Side-chain chemistry of a minibinder against a TNase-like protein

A protein surface crowded with charges poses an awkward problem, because every charged group that a binder covers gives up some of its water and needs a suitable partner in return. The site studied here, on a TNase-like domain-containing protein from Hyphomicrobiales, mixed arginines with acidic residues across strands and loops. All structures and binding outcomes described below were computed, and none was measured.

The target sequence was: MNRDHISLPHRLRTASRLICKSFITFAALSALTTGALSGSSCGRKICALDGDTVVIGREHIRIANIDAPELRRSKCDAEKRLAVVAKRRLEELLAGARLHVNRGDPETGRTSDRYGRTLATIQVDDRDVGDILVSEGLARNWTGKRQPWCN

The 90-residue minibinder began as: QITLEELLASNPAARRFYNELVEGYENMSPEDKKEFRDALADYVKNGGKISKTLSYYITKYTPEDADDELTDEEFDRLYRGVYEYVMKNR

The predicted pose of the binder on its target:
């Protein structure tokens, strides 16, 4: 709590006041807009949190037919690296022209998971994004439970 | 039927999930704290249905790695336990 990591080295608040006198109108506006954007939802109408989770507004969608490596809680460096690639690839696919979110898990009929996320499959340009990610080695078909990504 | 105390003592994944939600709550703004409390109250009142609002906070503050280690009953017990905590620690 009392560490000076809140912003920058000791006395930065004092130095900010001196510097702000020179750049007040410009820097203050930039800082406010940057802070607000970095703390909010994704900047697109639809985006990926990782290789099997999509966000639309406040709705979190779990892509029901696949399991992807974990980005936040990776258990090894290899999983983390694959998770970054999987997330980026899903973002690219979601930018396609024809997006369809088919709510419900086709295997079980469930519409939400234990976290309350929407279960769905997603098609872009008539292709299932889960199938694409599996074919590219960035995810695996969902089997009812998660399988490890690390040795 | 497992109690919260038994679950937290016996299952490390449950303990981590609970602690992450409690820590998340502690770091919320006052407005977010109220919204989260209201969403948990609705969960308890409405027979364990997770609203989109509740799901937003759960997903924001916890990863999904607990899913493999917990049953539906254990998840429900954890959510009700977090409800008790946040109502006691408003």
């Amino acid at each position: 709590m009392n560490r000076d990591h809140i912003s920058l080295p000791h006395r930065l608040r004092t130095a900010s006041r001196l510097i702000c006198k020179s750049f007040i109108t410009f820097a203050a506006l930039s800082a406010l807009t940057t802070g607000a954007l970095s703390g909010s939802s994704c900047g697109r109408k639809i985006c990926a949190l990782d290789g099997d989770t999509v966000v639309i507004g406040r709705e979190h969608i779990r892509i029901a037919n696949i399991d992807a490596p974990e980005l936040r809680r990776s258990k090894c460096d290899a999983e983390k690296r694959l998770a970054v690639v999987a997330k980026r690839r899903l973002e690219e696919l979601l930018a396609g022209a024809r997006l369809h979110v088919n709510r419900g898990d086709p295997e079980t009929g469930r519409t939400s998971d234990r976290y309350g996320r929407t279960l769905a499959t997603i098609q872009v340009d008539d292709r299932d994004v889960g199938d694409i990610l599996v074919s590219e080695g960035l995810a695996r078909n969902w089997t009812g439970k998660r399988q490890p990504w690390c040795n | 039927q497992i109690t919260l105390e038994e679950l937290l003592a016996s299952n490390p994944a449950a303990r981590r999930f609970y602690n992450e939600l409690v820590e998340g709550y502690e770091n919320m703004s006052p407005e977010d704290k109220k919204e989260f409390r209201d969403a948990l109250a609705d969960y308890v009142k409405n027979g364990g249905k997770i609203s989109k609002t509740l799901s937003y906070y759960i997903t924001k503050y916890t990863p999904e790695d607990a899913d493999d280690e917990l049953t539906d009953e254990e998840f429900d017990r954890l959510y009700r336990g977090v409800y008790e905590y946040v109502m006691k620690n408003r």

Each candidate carried one or two swaps in the binder and was compared with the parent sequence, meaning the best design up to that point.

The first candidate was D67E. In a binder loop, D67 had formed a salt bridge with target R114, made backbone hydrogen bonds to R114 and Y115, and rested against Y115. Predicted affinity after the swap stood above that of the parent sequence, and E67 was carried forward. The glutamate kept the backbone bonds and packing, but lost the bridge and approached the like-charged target D113. Binder T59 and T62 gained backbone hydrogen bonds to target R72, so the benefit may have come from a resettling of the nearby chain.

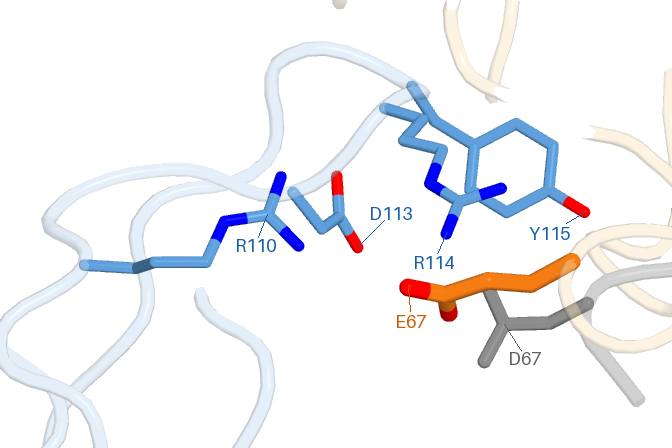
D67E beside target R110, D113, R114 and Y115, with the old side chain in gray, the new one in orange and target residues in blue. Throughout, dashed lines are the polar contacts of just the one model drawn; the text goes by what most predictions agree on, which may be fewer bonds.

T53D altered a helix 4 threonine that had only grazed target R58. In the model, the swap appeared to compromise binding, and it was dropped. D53 did form a salt bridge with R58, but that arginine already had a partner in binder E35, and a second carboxylate may not have repaid the cost of shedding water.

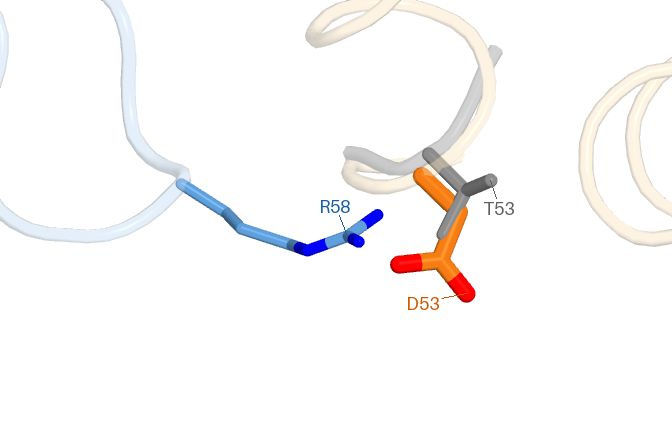
T53D with target R58.

Y57P replaced another helix 4 residue in marginal contact with target R58. With this swap, the predicted complex was far weaker. No reliable binding arrangement emerged. Proline lacks the amide hydrogen that a helix needs, so it probably distorted an element bearing several interface residues.

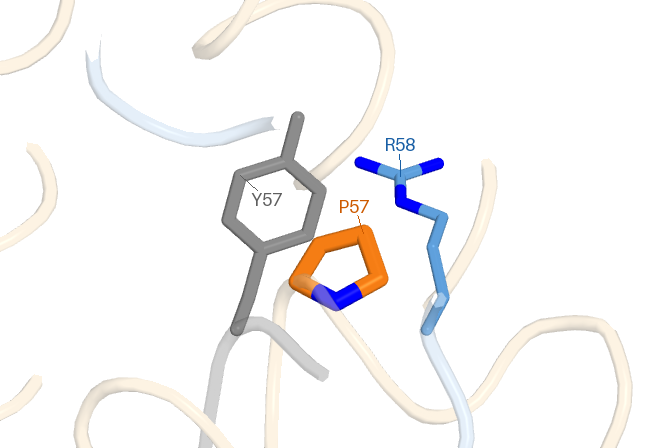
Y57P laid onto the earlier design's pose, with target R58.

P63A+E64P changed the loop after helix 4. P63 had lain against target R73, while E64 had packed on target Y115 and R117, bridged to R117 and sat near the like-charged E70. The pair seemed to help predicted binding and joined the parent sequence. A63 still touched R73, and P64 kept the packing while adding a backbone hydrogen bond to Y115. Binder D65 traded its bridge with target R73 for one with R62, although it neared target D50 and D52. Moving the proline may have shaped the loop more suitably, but neither swap could be credited alone.

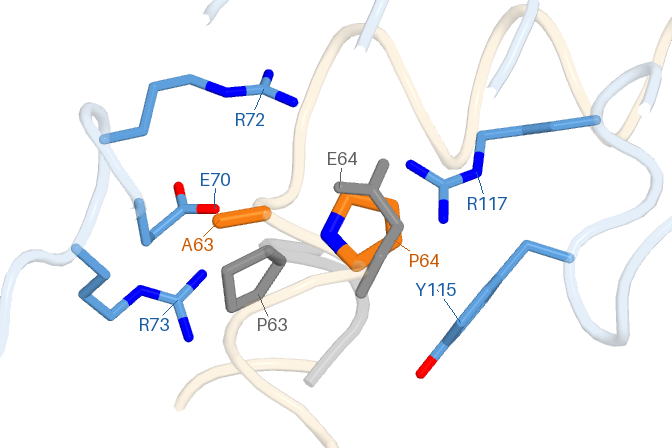
P63A+E64P with target E70, R72, R73, Y115 and R117.

E35S shortened a helix 3 glutamate that had formed a salt bridge with target R58. Computed affinity fell far below that of the parent sequence. The serine made no lasting contact and the binder shifted, suggesting that the ion pair had helped to hold it in position.

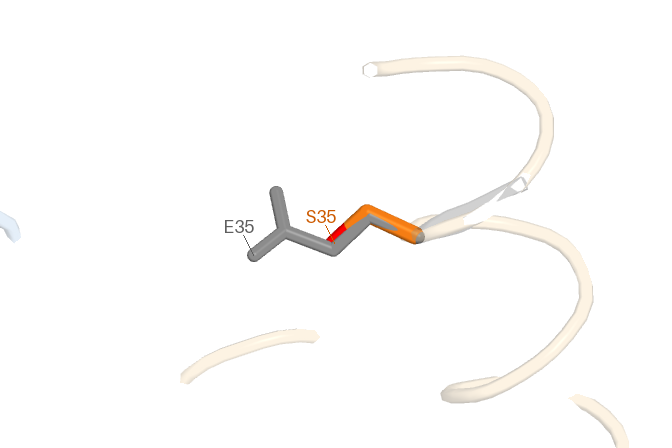
E35S with the old binder laid onto the new pose, where no target residue is close enough to be drawn.

I50R+Y56L altered two packing residues, the loop isoleucine against target Y115 and G116 and the helix 4 tyrosine against target R58 and H60. The calculations indicated a severe loss of binding. The binder could no longer be placed with confidence. Arginine brought positive charge toward an arginine-rich loop, and leucine removed a broad aromatic face; either could have been responsible.

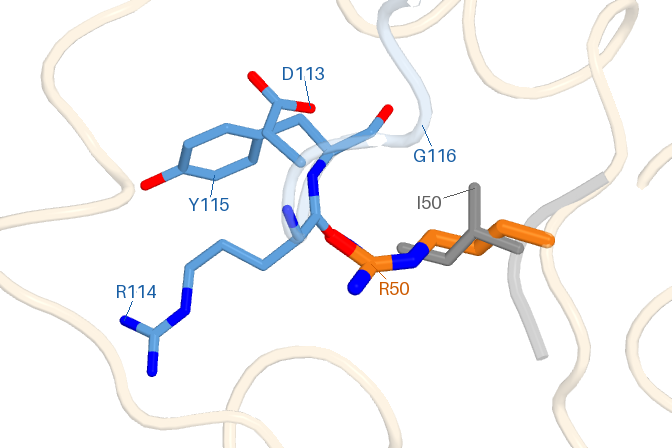
I50R with target D113, R114, Y115 and G116.

D72W exchanged a helix 5 aspartate, which had paired with target R114, for a large aromatic residue. The modelled complex was weaker. The tryptophan lay against target R110, D113 and R114, but the salt bridge was gone, as were the bond from binder P64 to target Y115 and the bridge from binder D65 to target R62. Broader packing apparently did not compensate for these polar contacts.

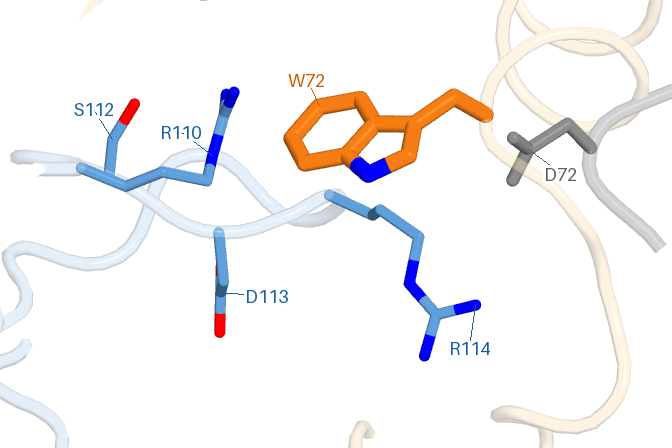
D72W with target R110, S112, D113 and R114.

D65Y concerned a loop aspartate in mixed surroundings. It had bridged to target R62 and R117 and hydrogen bonded to target T53 and, through the backbone, R146, while lying near the target's acidic D50, D52 and E70. The swap seemed to hurt predicted binding. Y65 rested on target R73 instead, and binder P64 lost its bond to target Y115. The aspartate's favorable pairings had probably outweighed the repulsion around it.

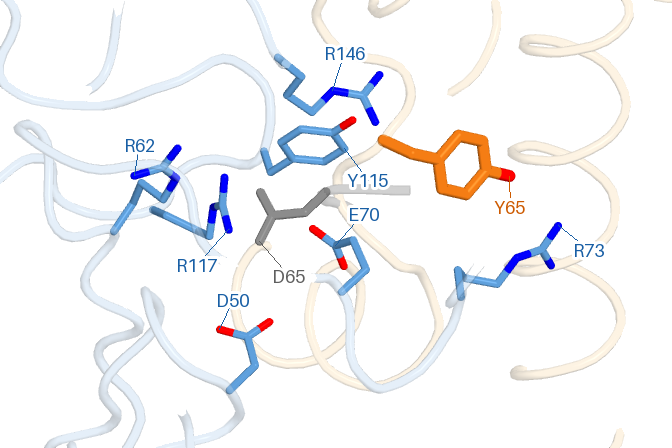
D65Y with target D50, R62, E70, R73, Y115, R117 and R146.

E35Y put an aromatic ring in place of the glutamate that paired with target R58. Expected affinity stood far below that of the parent sequence. The tyrosine found no steady partner, and binder T59 lost its backbone bond to target R72. Although aromatic rings can stack on arginine, this one evidently offered no substitute for the ion pair.

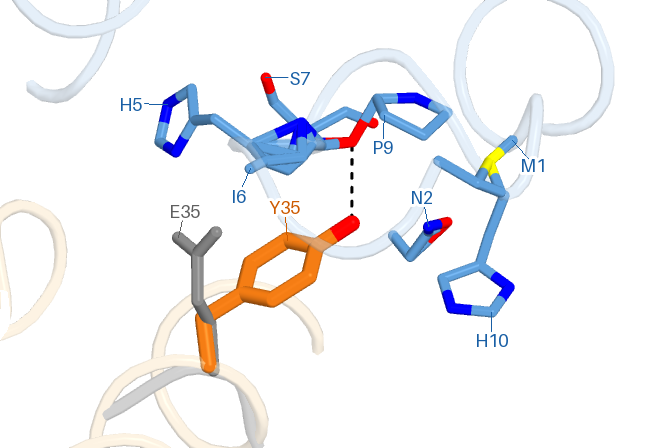
E35Y with the old binder laid onto the new pose, showing target M1, N2, H5, I6, S7, P9 and H10.

T59S removed a methyl group from a helix 4 residue that had packed on target H60 and R117 and made a backbone hydrogen bond to target R72. By the model's account, binding was badly compromised. Serine retained only the H60 contact, the binder moved, and its I50 and S55 lost contacts with the target loop bearing Y115. The methyl group had probably filled a space that helped seat the helix.

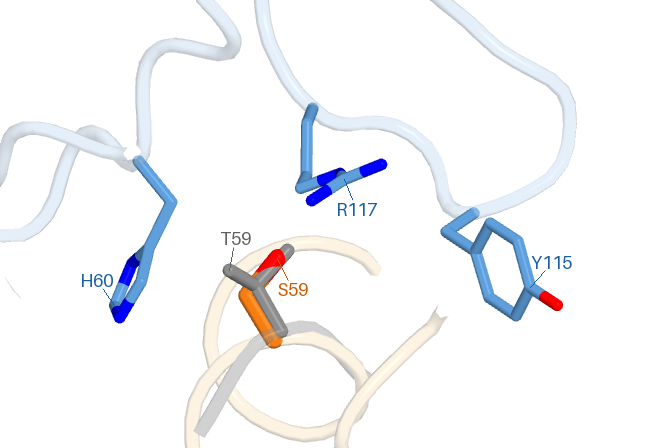
T59S with the old binder laid onto the new pose, showing target H60, Y115 and R117.

F75S replaced a helix 5 ring that had packed against target R114 and Y115. Once it was introduced, the computed complex was weaker. Serine scarcely reached R114, and the binder shifted, loosening contacts made by helix 4. Binder L70 moved against target Y115, but apparently could not make up for the missing aromatic surface.

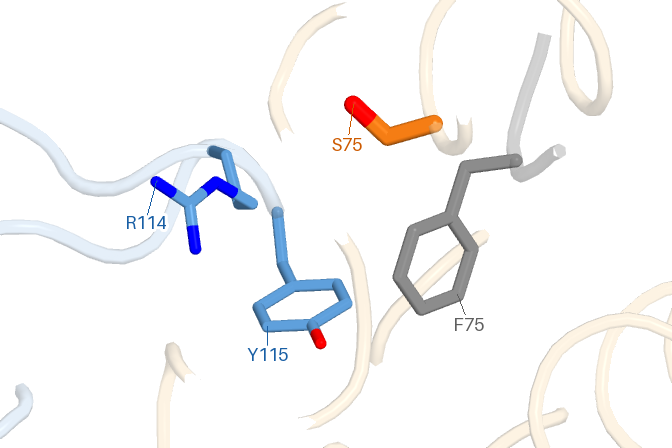
F75S with target R114 and Y115.

K52P+E67D combined a helix 4 swap with a reversion in the loop. K52 had hydrogen bonded to target S112, T118 and the backbone of G116, while E67 by then had a salt bridge with target R73 and a backbone bond to Y115. Together the swaps seemed to hurt predicted binding. P52 merely brushed target R58, and D67 hardly met Y115. Proline could not donate the lysine's hydrogen bonds, and aspartate may have been too short to reach R73, but their effects were not separated.

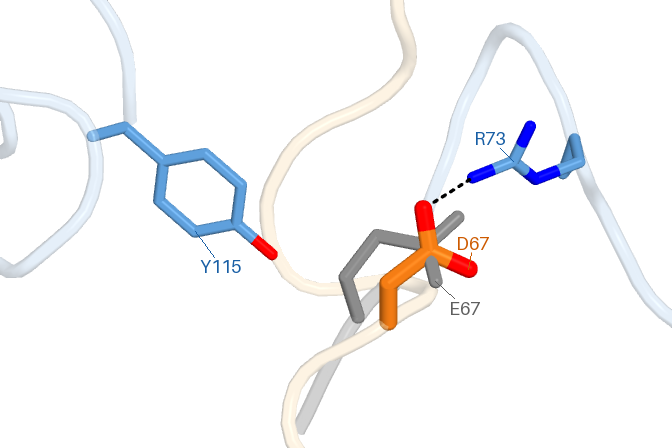
E67D with the old binder laid onto the new pose, showing target R73 and Y115.

E35Q kept the size of the glutamate facing target R58 but removed its charge. Predicted affinity again lay far below that of the parent sequence. Glutamine held no stable contact. Since small, aromatic and similarly shaped neutral replacements had all fared badly, the negative charge was most likely what mattered.

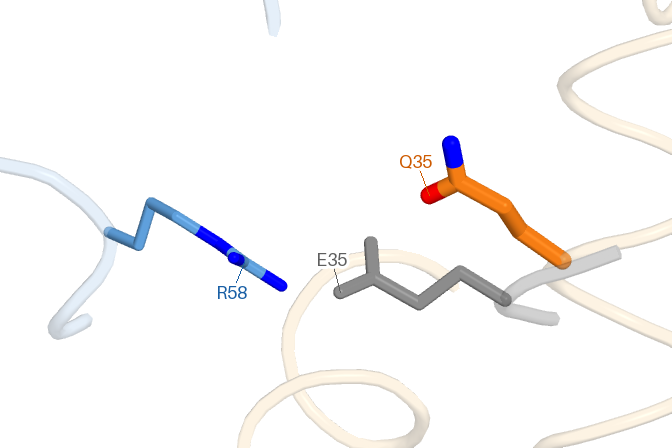
E35Q with target R58.

T59V substituted a methyl for the hydroxyl of the threonine that packed on target H60 and R117 and bonded through the backbone to R72. In the calculations it appeared to boost binding, and it was retained. Valine preserved all these contacts, although binder P64 no longer packed on target R117. No new contact explained the gain. Read alongside T59S, it suggested that the position needed branched bulk, and that the hydroxyl was dispensable or costly to bury.

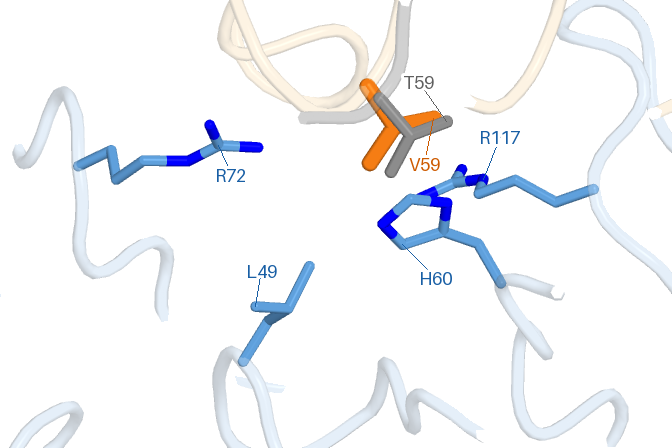
T59V with target L49, H60, R72 and R117.

E20K+D72E reversed the charge of a helix 2 residue at the fringe of target R73 and lengthened the aspartate bridged to target R114. The resulting complex was predicted to be weaker. K20 had no consistent contact, E72 only skimmed R114, and the binder shifted. As with D72W, the bridge was lost, hinting that its geometry mattered, though the lysine may also have been unwelcome near R73.

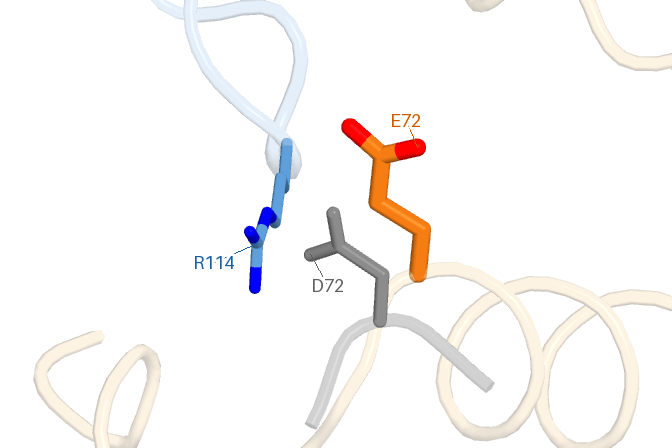
D72E with target R114.

P64S+D68I changed two loop residues. P64 had packed on target Y115 and made a backbone bond to it, and D68 had rested on target R146. The pair seemed to hurt modelled binding greatly. S64 and I68 made only glancing contact with target E70 and Y115, respectively, the binder moved, and its K52 lost its hydrogen bonds to the target. A more flexible loop or the loss of an acid beside R146 could each have contributed.

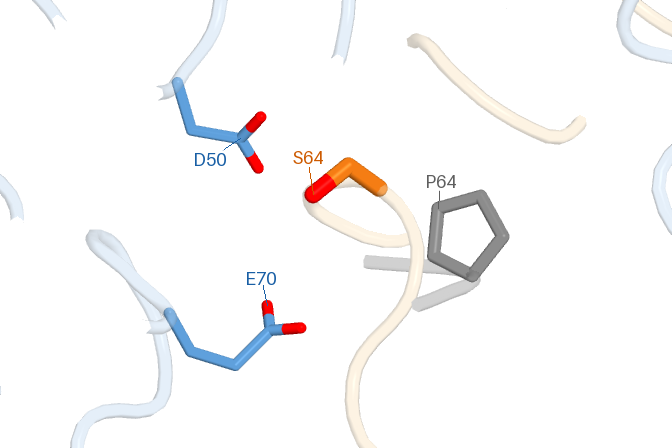
P64S with the old binder laid onto the new pose, showing target D50 and E70.

The best design overall carried T59V+P63A+E64P+D67E. It was predicted to bind far better than the starting design, and its interface was modelled with confidence.

Its sequence was: QITLEELLASNPAARRFYNELVEGYENMSPEDKKEFRDALADYVKNGGKISKTLSYYIVKYTAPDAEDELTDEEFDRLYRGVYEYVMKNR

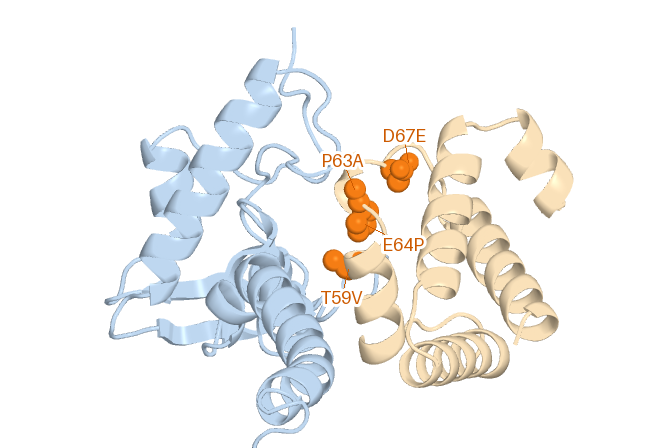
The whole final complex, with the target in pale blue, the binder in pale orange and side chains that differ from the start as orange spheres.

The predictions favored a binder that met the target's arginines with precisely placed acids: E35 for target R58 above all, D65 near target R117, D72 for target R114, and glutamate rather than aspartate at position 67, which ended beside target R73. They also favored branched, nonpolar valine at position 59 against target H60 and R117, and the ring of F75 against target R114 and Y115. Packing from binder I50 and Y56, hydrogen bonds from K52, and a loop containing A63, P64 and D68 were supported less directly, having been changed only in pairs. The changes to avoid, on the same computed evidence, were neutralizing position 35, shrinking positions 59 or 75, trading paired acids for aromatic bulk, adding an acid at position 53 beside an already partnered arginine, and putting proline within helix 4.